The target is a DUF2218 domain-containing protein from Salinivibrio: MPSMTTMIESEHAPRYLQTLCRHFGRKVEASWDEQTGRVHFPAGVCDMQVQGTQLRFTCHADDEASLTLVTETVSSHIEMFARREALPHQWQCVADA

The starting binder is a nanobody: QLQLVETGGGLVKPGGSLRLSCVVSGFNFYYPLLAWVRQAPGKELEWVSSIFRFLDEIYYEDSVKGRFTISTDNAKNTLYLQMSSLKPEDTAVYYCARKEGLFDLSGYWGQGTQVTVSS

The site is mostly helical. At the start, binder loop CDR1 meets target Leu69 and Glu72, CDR2 reaches target His23, Lys27, Phe41 and His77, and CDR3 rests on target Met80 and Arg83. All structures and binding effects described here are computed, not measured.

Numbering runs sequentially along each chain, without an antibody scheme, and residues belong to the binder unless assigned to the target. Each step is compared with the parent sequence, the best design so far.

## Step 1: Positions 32, 56 and 102

Pro32Ala + Asp56Arg + Leu102Val is predicted to be very harmful and is dropped. The variant has no reliable placement on the target. Smaller side chains may weaken the packing of Pro32 on target Leu69 and Glu72 and of Leu102 on target Met80, while Arg56 could repel target Lys27.

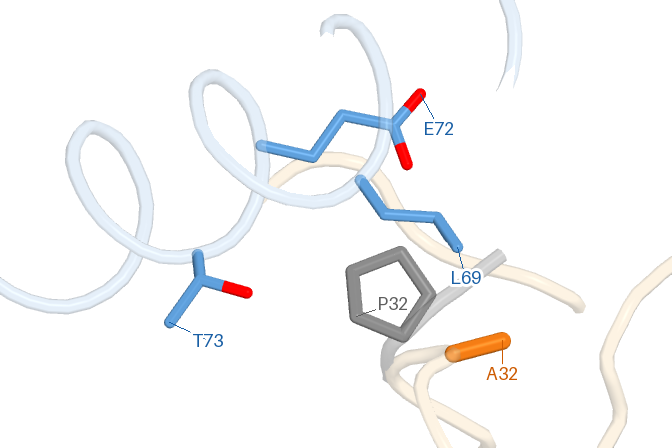
Pro32Ala, with the old side chain gray, the new one orange, and target Leu69, Glu72 and Thr73 blue. The close-ups each come from a single predicted structure, whose polar contacts are dashed; the text goes by what most predictions agree on, which may be fewer bonds.

## Step 2: Positions 32, 55 and 102

With Pro32Val + Leu55Phe + Leu102Phe, predicted affinity is higher, and this becomes the parent sequence. Leu55 packs only against target Phe41, whereas Phe55 also reaches target Phe24, Lys27, Thr73 and His77 and makes a backbone hydrogen bond with target Arg26. Phe102 keeps target Met80 and adds target Ser76 and His77, plus a backbone hydrogen bond with target Glu79. The broad rings probably fill space that the leucines leave open, outweighing the contact lost at position 32.

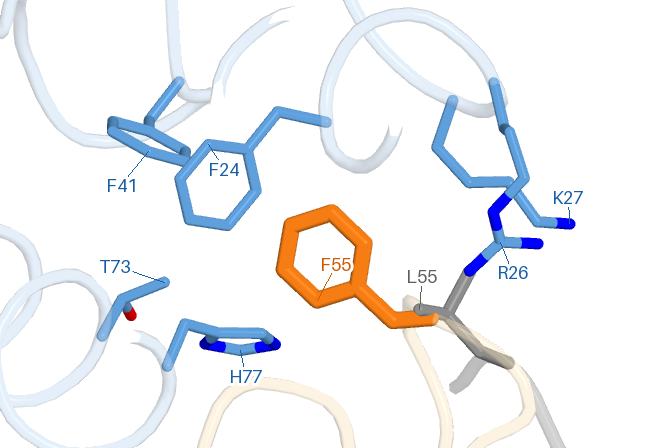
Leu55Phe among target Phe24, Lys27, Phe41 and His77, with the old binder laid onto the new pose.

## Step 3: Positions 54 and 100

Phe54Leu + Glu100Leu is predicted to be helpful, and both swaps are kept. Glu100 holds a negative charge near target Glu72, while neutral Leu100 packs against that residue. Leu54 retains target Pro42 but gives up target Lys27 and Val28. Relief of charge repulsion is the likelier explanation, though neither swap is tested alone.

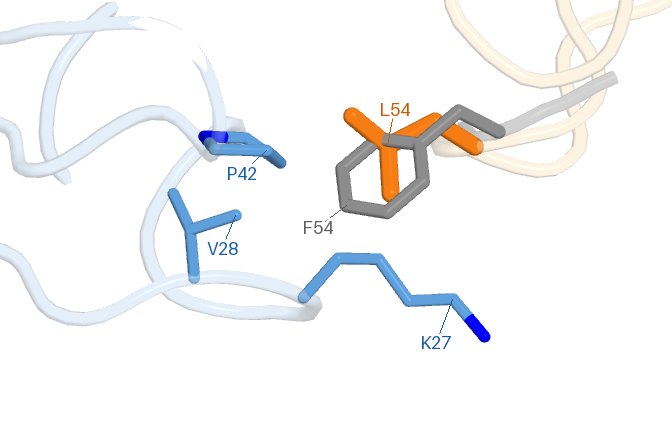
Phe54Leu beside target Lys27, Val28 and Pro42.

## Step 4: Positions 28, 29, 34 and 53

Predicted affinity is higher for Asn28Pro + Phe29Val + Leu34Met + Arg53Ser, so all four carry forward. Pro28 gains a nonpolar contact with target Leu69, while Tyr59 loses one with target Met80. The other three swapped positions have no lasting target contact before or after, so contacts cannot explain any part they play.

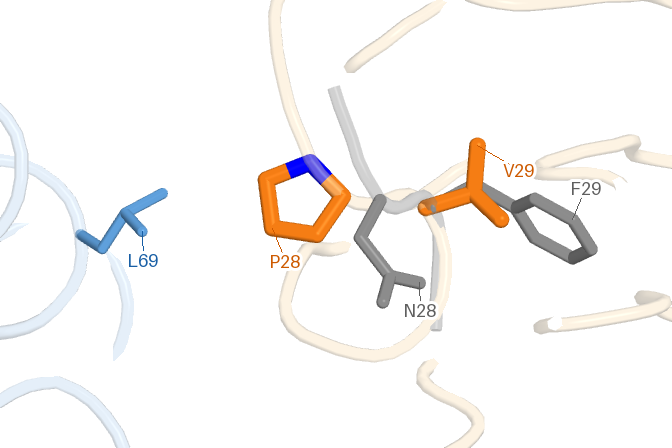
Asn28Pro + Phe29Val with target Leu69.

## Step 5: Positions 54 and 101

Leu54Val + Gly101Ile gives much lower predicted affinity and is discarded. In the parent sequence, Leu54 now lies against target Val28 and Pro42, but the shorter valine only grazes target Lys27 and Pro42. Ile101 gains packing on target Glu79 as Phe102 loses it, suggesting that the added bulk shifts CDR3.

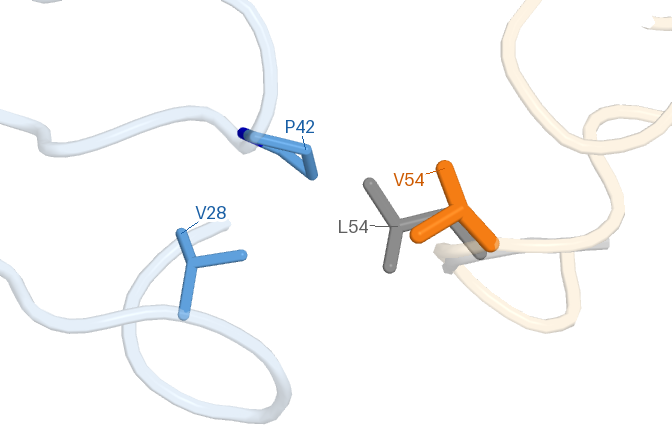
Leu54Val beside target Val28 and Pro42.

## Step 6: Positions 31, 32, 55 and 57

Tyr31Phe + Val32Ile + Phe55Leu + Glu57Lys is predicted to be very harmful, and the parent sequence stands. No dependable pose emerges. Lysine would probably disrupt the hydrogen bonds from Glu57 to target His23 and His77, and leucine offers less surface than Phe55 to target Phe24 and Phe41.

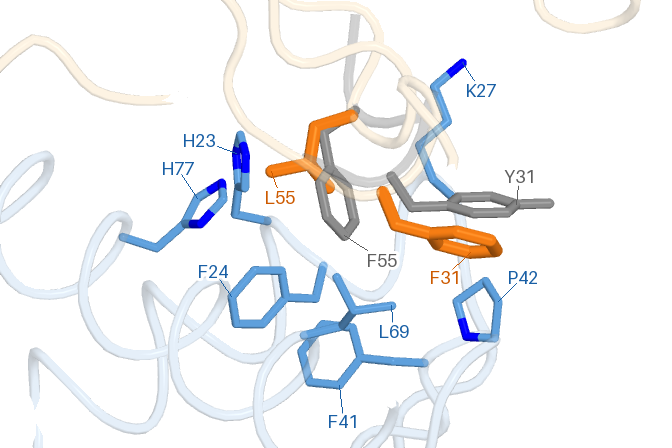
Phe55Leu + Tyr31Phe with target Phe24, Phe41, Pro42 and His77, the variant laid onto the earlier design's pose.

## Step 7: Positions 31 and 32

Tyr31Leu + Val32Ile is predicted to be harmless but brings no clear gain, so it is not kept. Leu31 rests on target Pro42 as tyrosine does, and Ile32, like valine, just brushes target Leu69. This edge of the interface seems to tolerate different hydrophobic shapes.

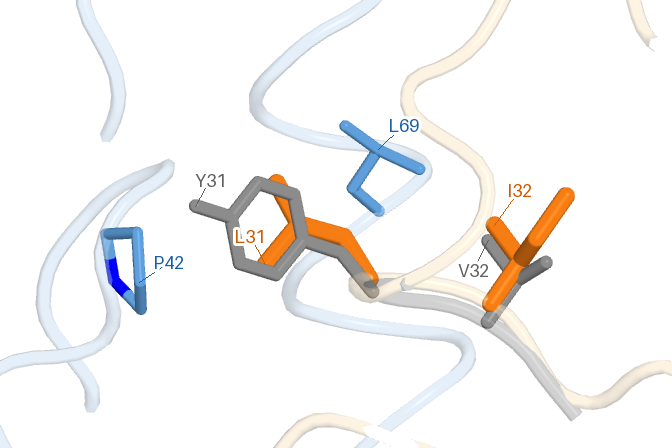
Tyr31Leu + Val32Ile with target Pro42 and Leu69.

## Step 8: Positions 55, 102 and 103

Predicted affinity is much lower with Phe55Tyr + Phe102Lys + Phe103Asn, which is set aside. Tyr55 loses target Val28 and Phe41, perhaps because its hydroxyl suits that nonpolar patch poorly. Lys102 keeps the backbone hydrogen bond but leaves target Met80, and Asn103 no longer reaches target Arg83. All three swaps add polarity where phenylalanine supplies packing.

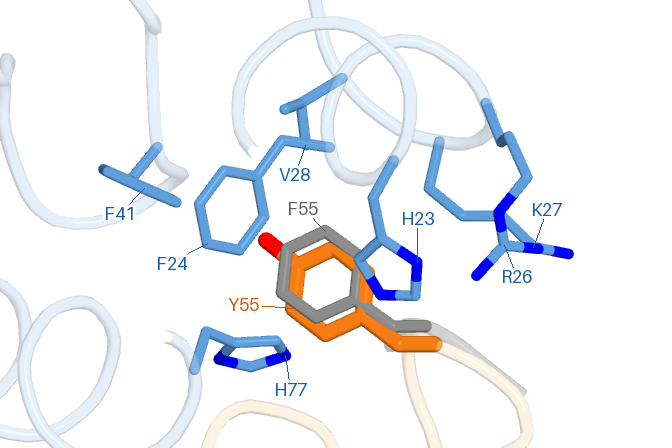
Phe55Tyr among target Phe24, Lys27, Val28, Phe41 and His77.

## Step 9: Positions 55 and 101

The pair Phe55His + Gly101Ser is predicted to be very harmful and is rejected. Its pose is uncertain. Histidine, smaller and more polar than phenylalanine, may be a poor partner for target Phe24, Val28 and Phe41. Losing the flexibility of Gly101 could also matter.

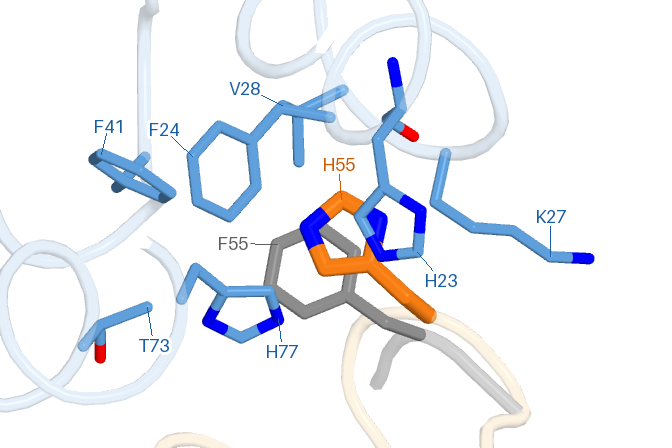
Phe55His with target Phe24, Val28, Phe41 and His77.

## Step 10: Positions 31 and 55

For Tyr31Arg + Phe55Gln, predicted affinity is far lower, and neither swap is kept. The binder cannot be placed with confidence. Flexible polar chains replace two rings, plausibly sacrificing the packing on target Pro42 and around target Phe24 and Phe41.

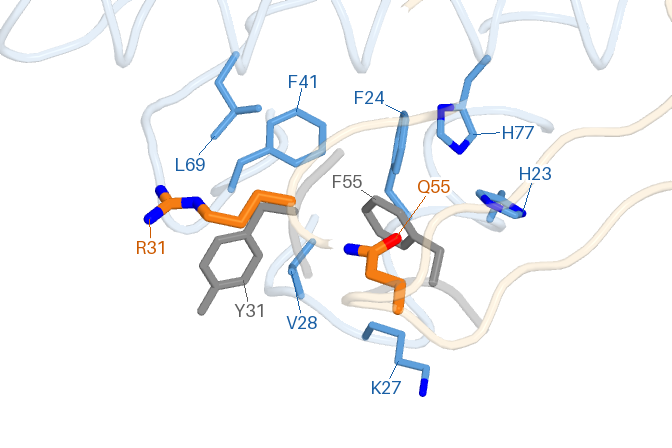
Phe55Gln + Tyr31Arg with target Phe24, Phe41, Leu69 and His77.

## Step 11: Positions 31, 52, 55 and 103

Tyr31Phe + Phe52Trp + Phe55Met + Phe103Met is predicted to be very harmful and goes no further. Phe31 holds on to target Pro42, and Trp52 trades target Thr73 for target Ser76. Met55 gains target His23 but loses target Val28, Phe41 and His77, while Met103 loses target Arg83. Hydrophobic character alone may not replace a flat, rigid ring.

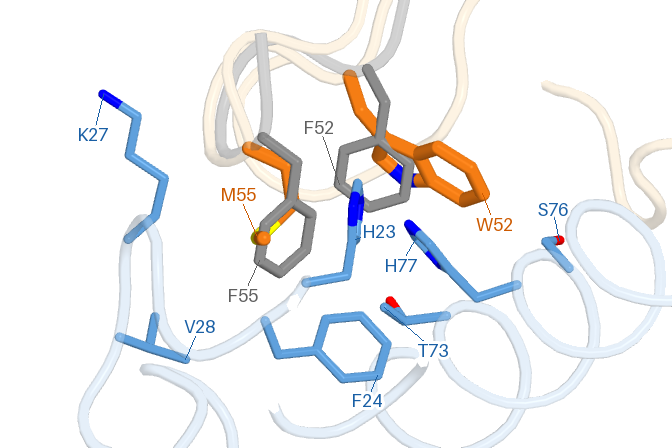
Phe55Met + Phe52Trp with target Phe24, Lys27, Thr73, Ser76 and His77.

## Step 12: Positions 30, 55 and 102

Predicted affinity is lower with Tyr30Ser + Phe55Leu + Phe102Leu, leaving the parent sequence unchanged. Position 30 makes no stable contact either way, and Leu102 preserves the contacts with target Glu79 and Met80. Leu55 loses target Lys27, Val28 and Phe41, making it the most likely cause.

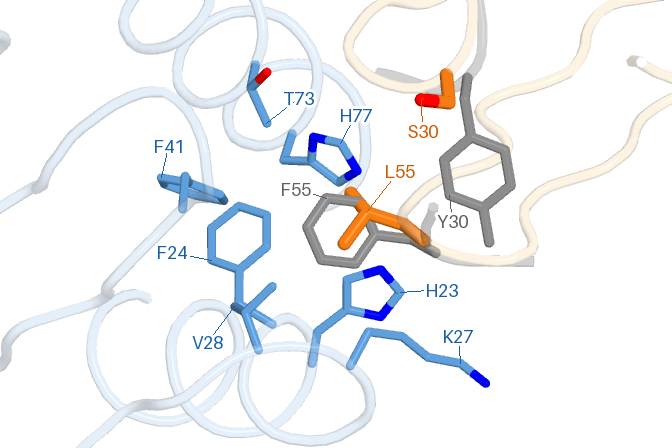
Phe55Leu + Tyr30Ser with target Phe24, Lys27, Val28 and Phe41.

## Step 13: Positions 30 and 104

Tyr30Ser + Asp104Thr is predicted to be helpful, and both swaps join the parent sequence. Ser30 stays off the target, while Thr104 lightly touches target Glu79, with which Asp104 has no steady contact. Removing a negative charge near that glutamate may help. Elsewhere, packing on target His77 passes from Phe55 to Phe102, but the contacts offer no firm explanation.

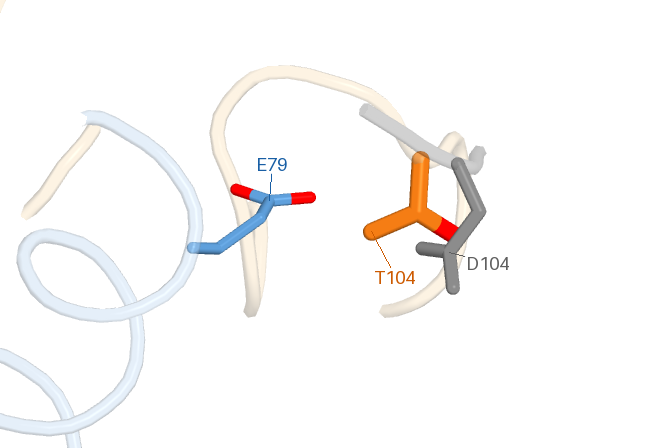
Asp104Thr beside target Glu79.

## Step 14: Positions 28, 98, 101 and 103

Pro28Val + Arg98Lys + Gly101Val + Phe103Glu has much lower predicted affinity and is dropped. Lys98 preserves the salt bridge to target Glu72, Val101 adds packing on target Ser76 and Glu79, and position 28 loses only a faint contact. Glu103, however, forfeits everything Phe103 does at target Glu79 and Arg83, possibly because that glutamate repels it.

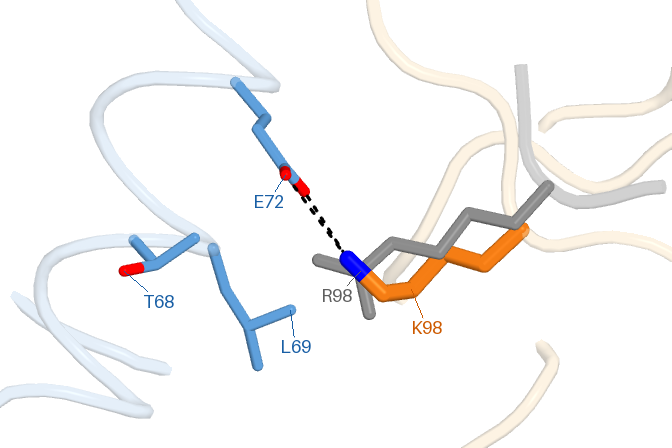
Arg98Lys with target Thr68, Leu69 and Glu72.

## Step 15: Positions 33, 52, 54 and 100

Leu33Val + Phe52Leu + Leu54Phe + Leu100Arg is predicted to be very harmful and is not adopted. Phe52 sits against target Thr73 and His77, whereas Leu52 hardly reaches the histidine. Despite its complementary charge, Arg100 forms no salt bridge with target Glu72 and loses the leucine's packing there. These losses probably dominate, since Phe54 keeps the same partners and Val33 only skims target Ser76.

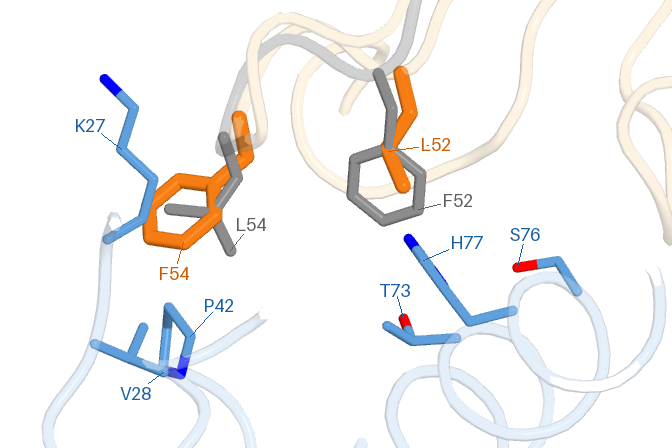
Leu54Phe + Phe52Leu with target Val28, Pro42, Thr73 and His77.

## Step 16: Positions 100 and 102

With Leu100Gln + Phe102Leu, predicted affinity is lower, so the parent sequence stays. Gln100 still lies against target Glu72. Leu102 retains target Met80 but loses target Ser76 and His77, and neighbouring Phe103 loses its backbone hydrogen bond with target Glu79. The ring at 102 may help seat this stretch of CDR3.

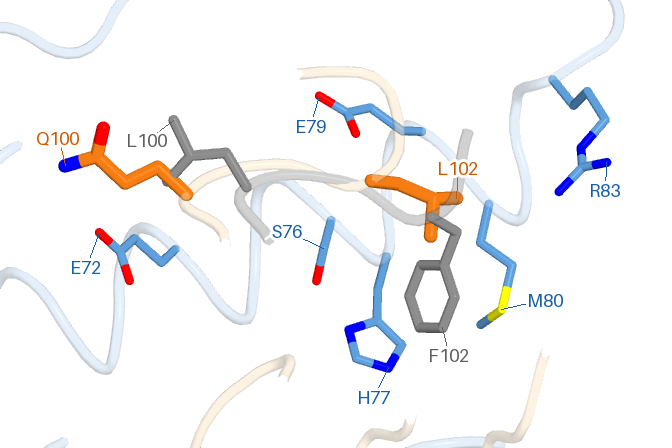
Phe102Leu + Leu100Gln with target Glu72, Ser76, His77, Glu79 and Met80.

## The resulting design

The best design comes from step 13: QLQLVETGGGLVKPGGSLRLSCVVSGFPVSYVLMAWVRQAPGKELEWVSSIFSLFDEIYYEDSVKGRFTISTDNAKNTLYLQMSSLKPEDTAVYYCARKLGFFTLSGYWGQGTQVTVSS

It carries the swaps of steps 2, 3, 4 and 13, and its predicted affinity is much higher than that of the start, with a confidently modelled interface.

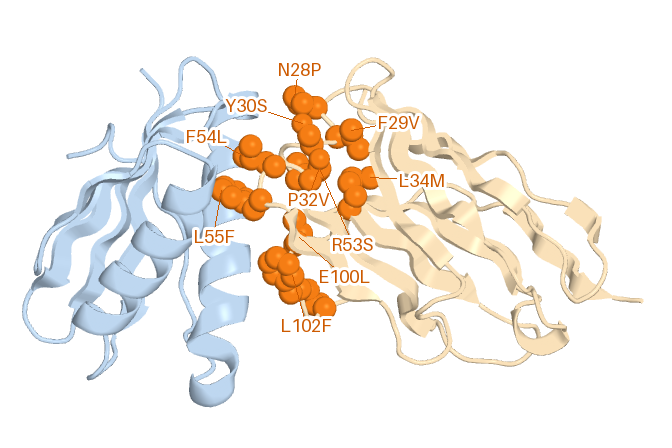
The final complex, with the target pale blue, the binder pale orange and side chains that differ from the start as orange spheres.

## What this target wants

In CDR2, the predictions favor phenylalanine at 55, against target Phe24, Lys27, Val28 and Phe41. Every variant replacing it fares worse, though always alongside other swaps. Around it, they favor Phe52 on target Thr73 and His77, Leu54 on target Val28 and Pro42, Asp56 pairing with target Lys27, and Glu57 hydrogen bonding to target His23 and His77.

In CDR3, they favor a positive residue at 98 and a leucine at 100 beside target Glu72, glycine at 101, and phenylalanines at 102 and 103 along the target helix from Ser76 to Arg83. CDR1 positions 31 and 32 appear more forgiving of hydrophobic substitutes.

The predictions argue against smaller or more polar replacements for the four interface phenylalanines, positive charges at 56 and 57, and acidic side chains near target Glu72 and Glu79.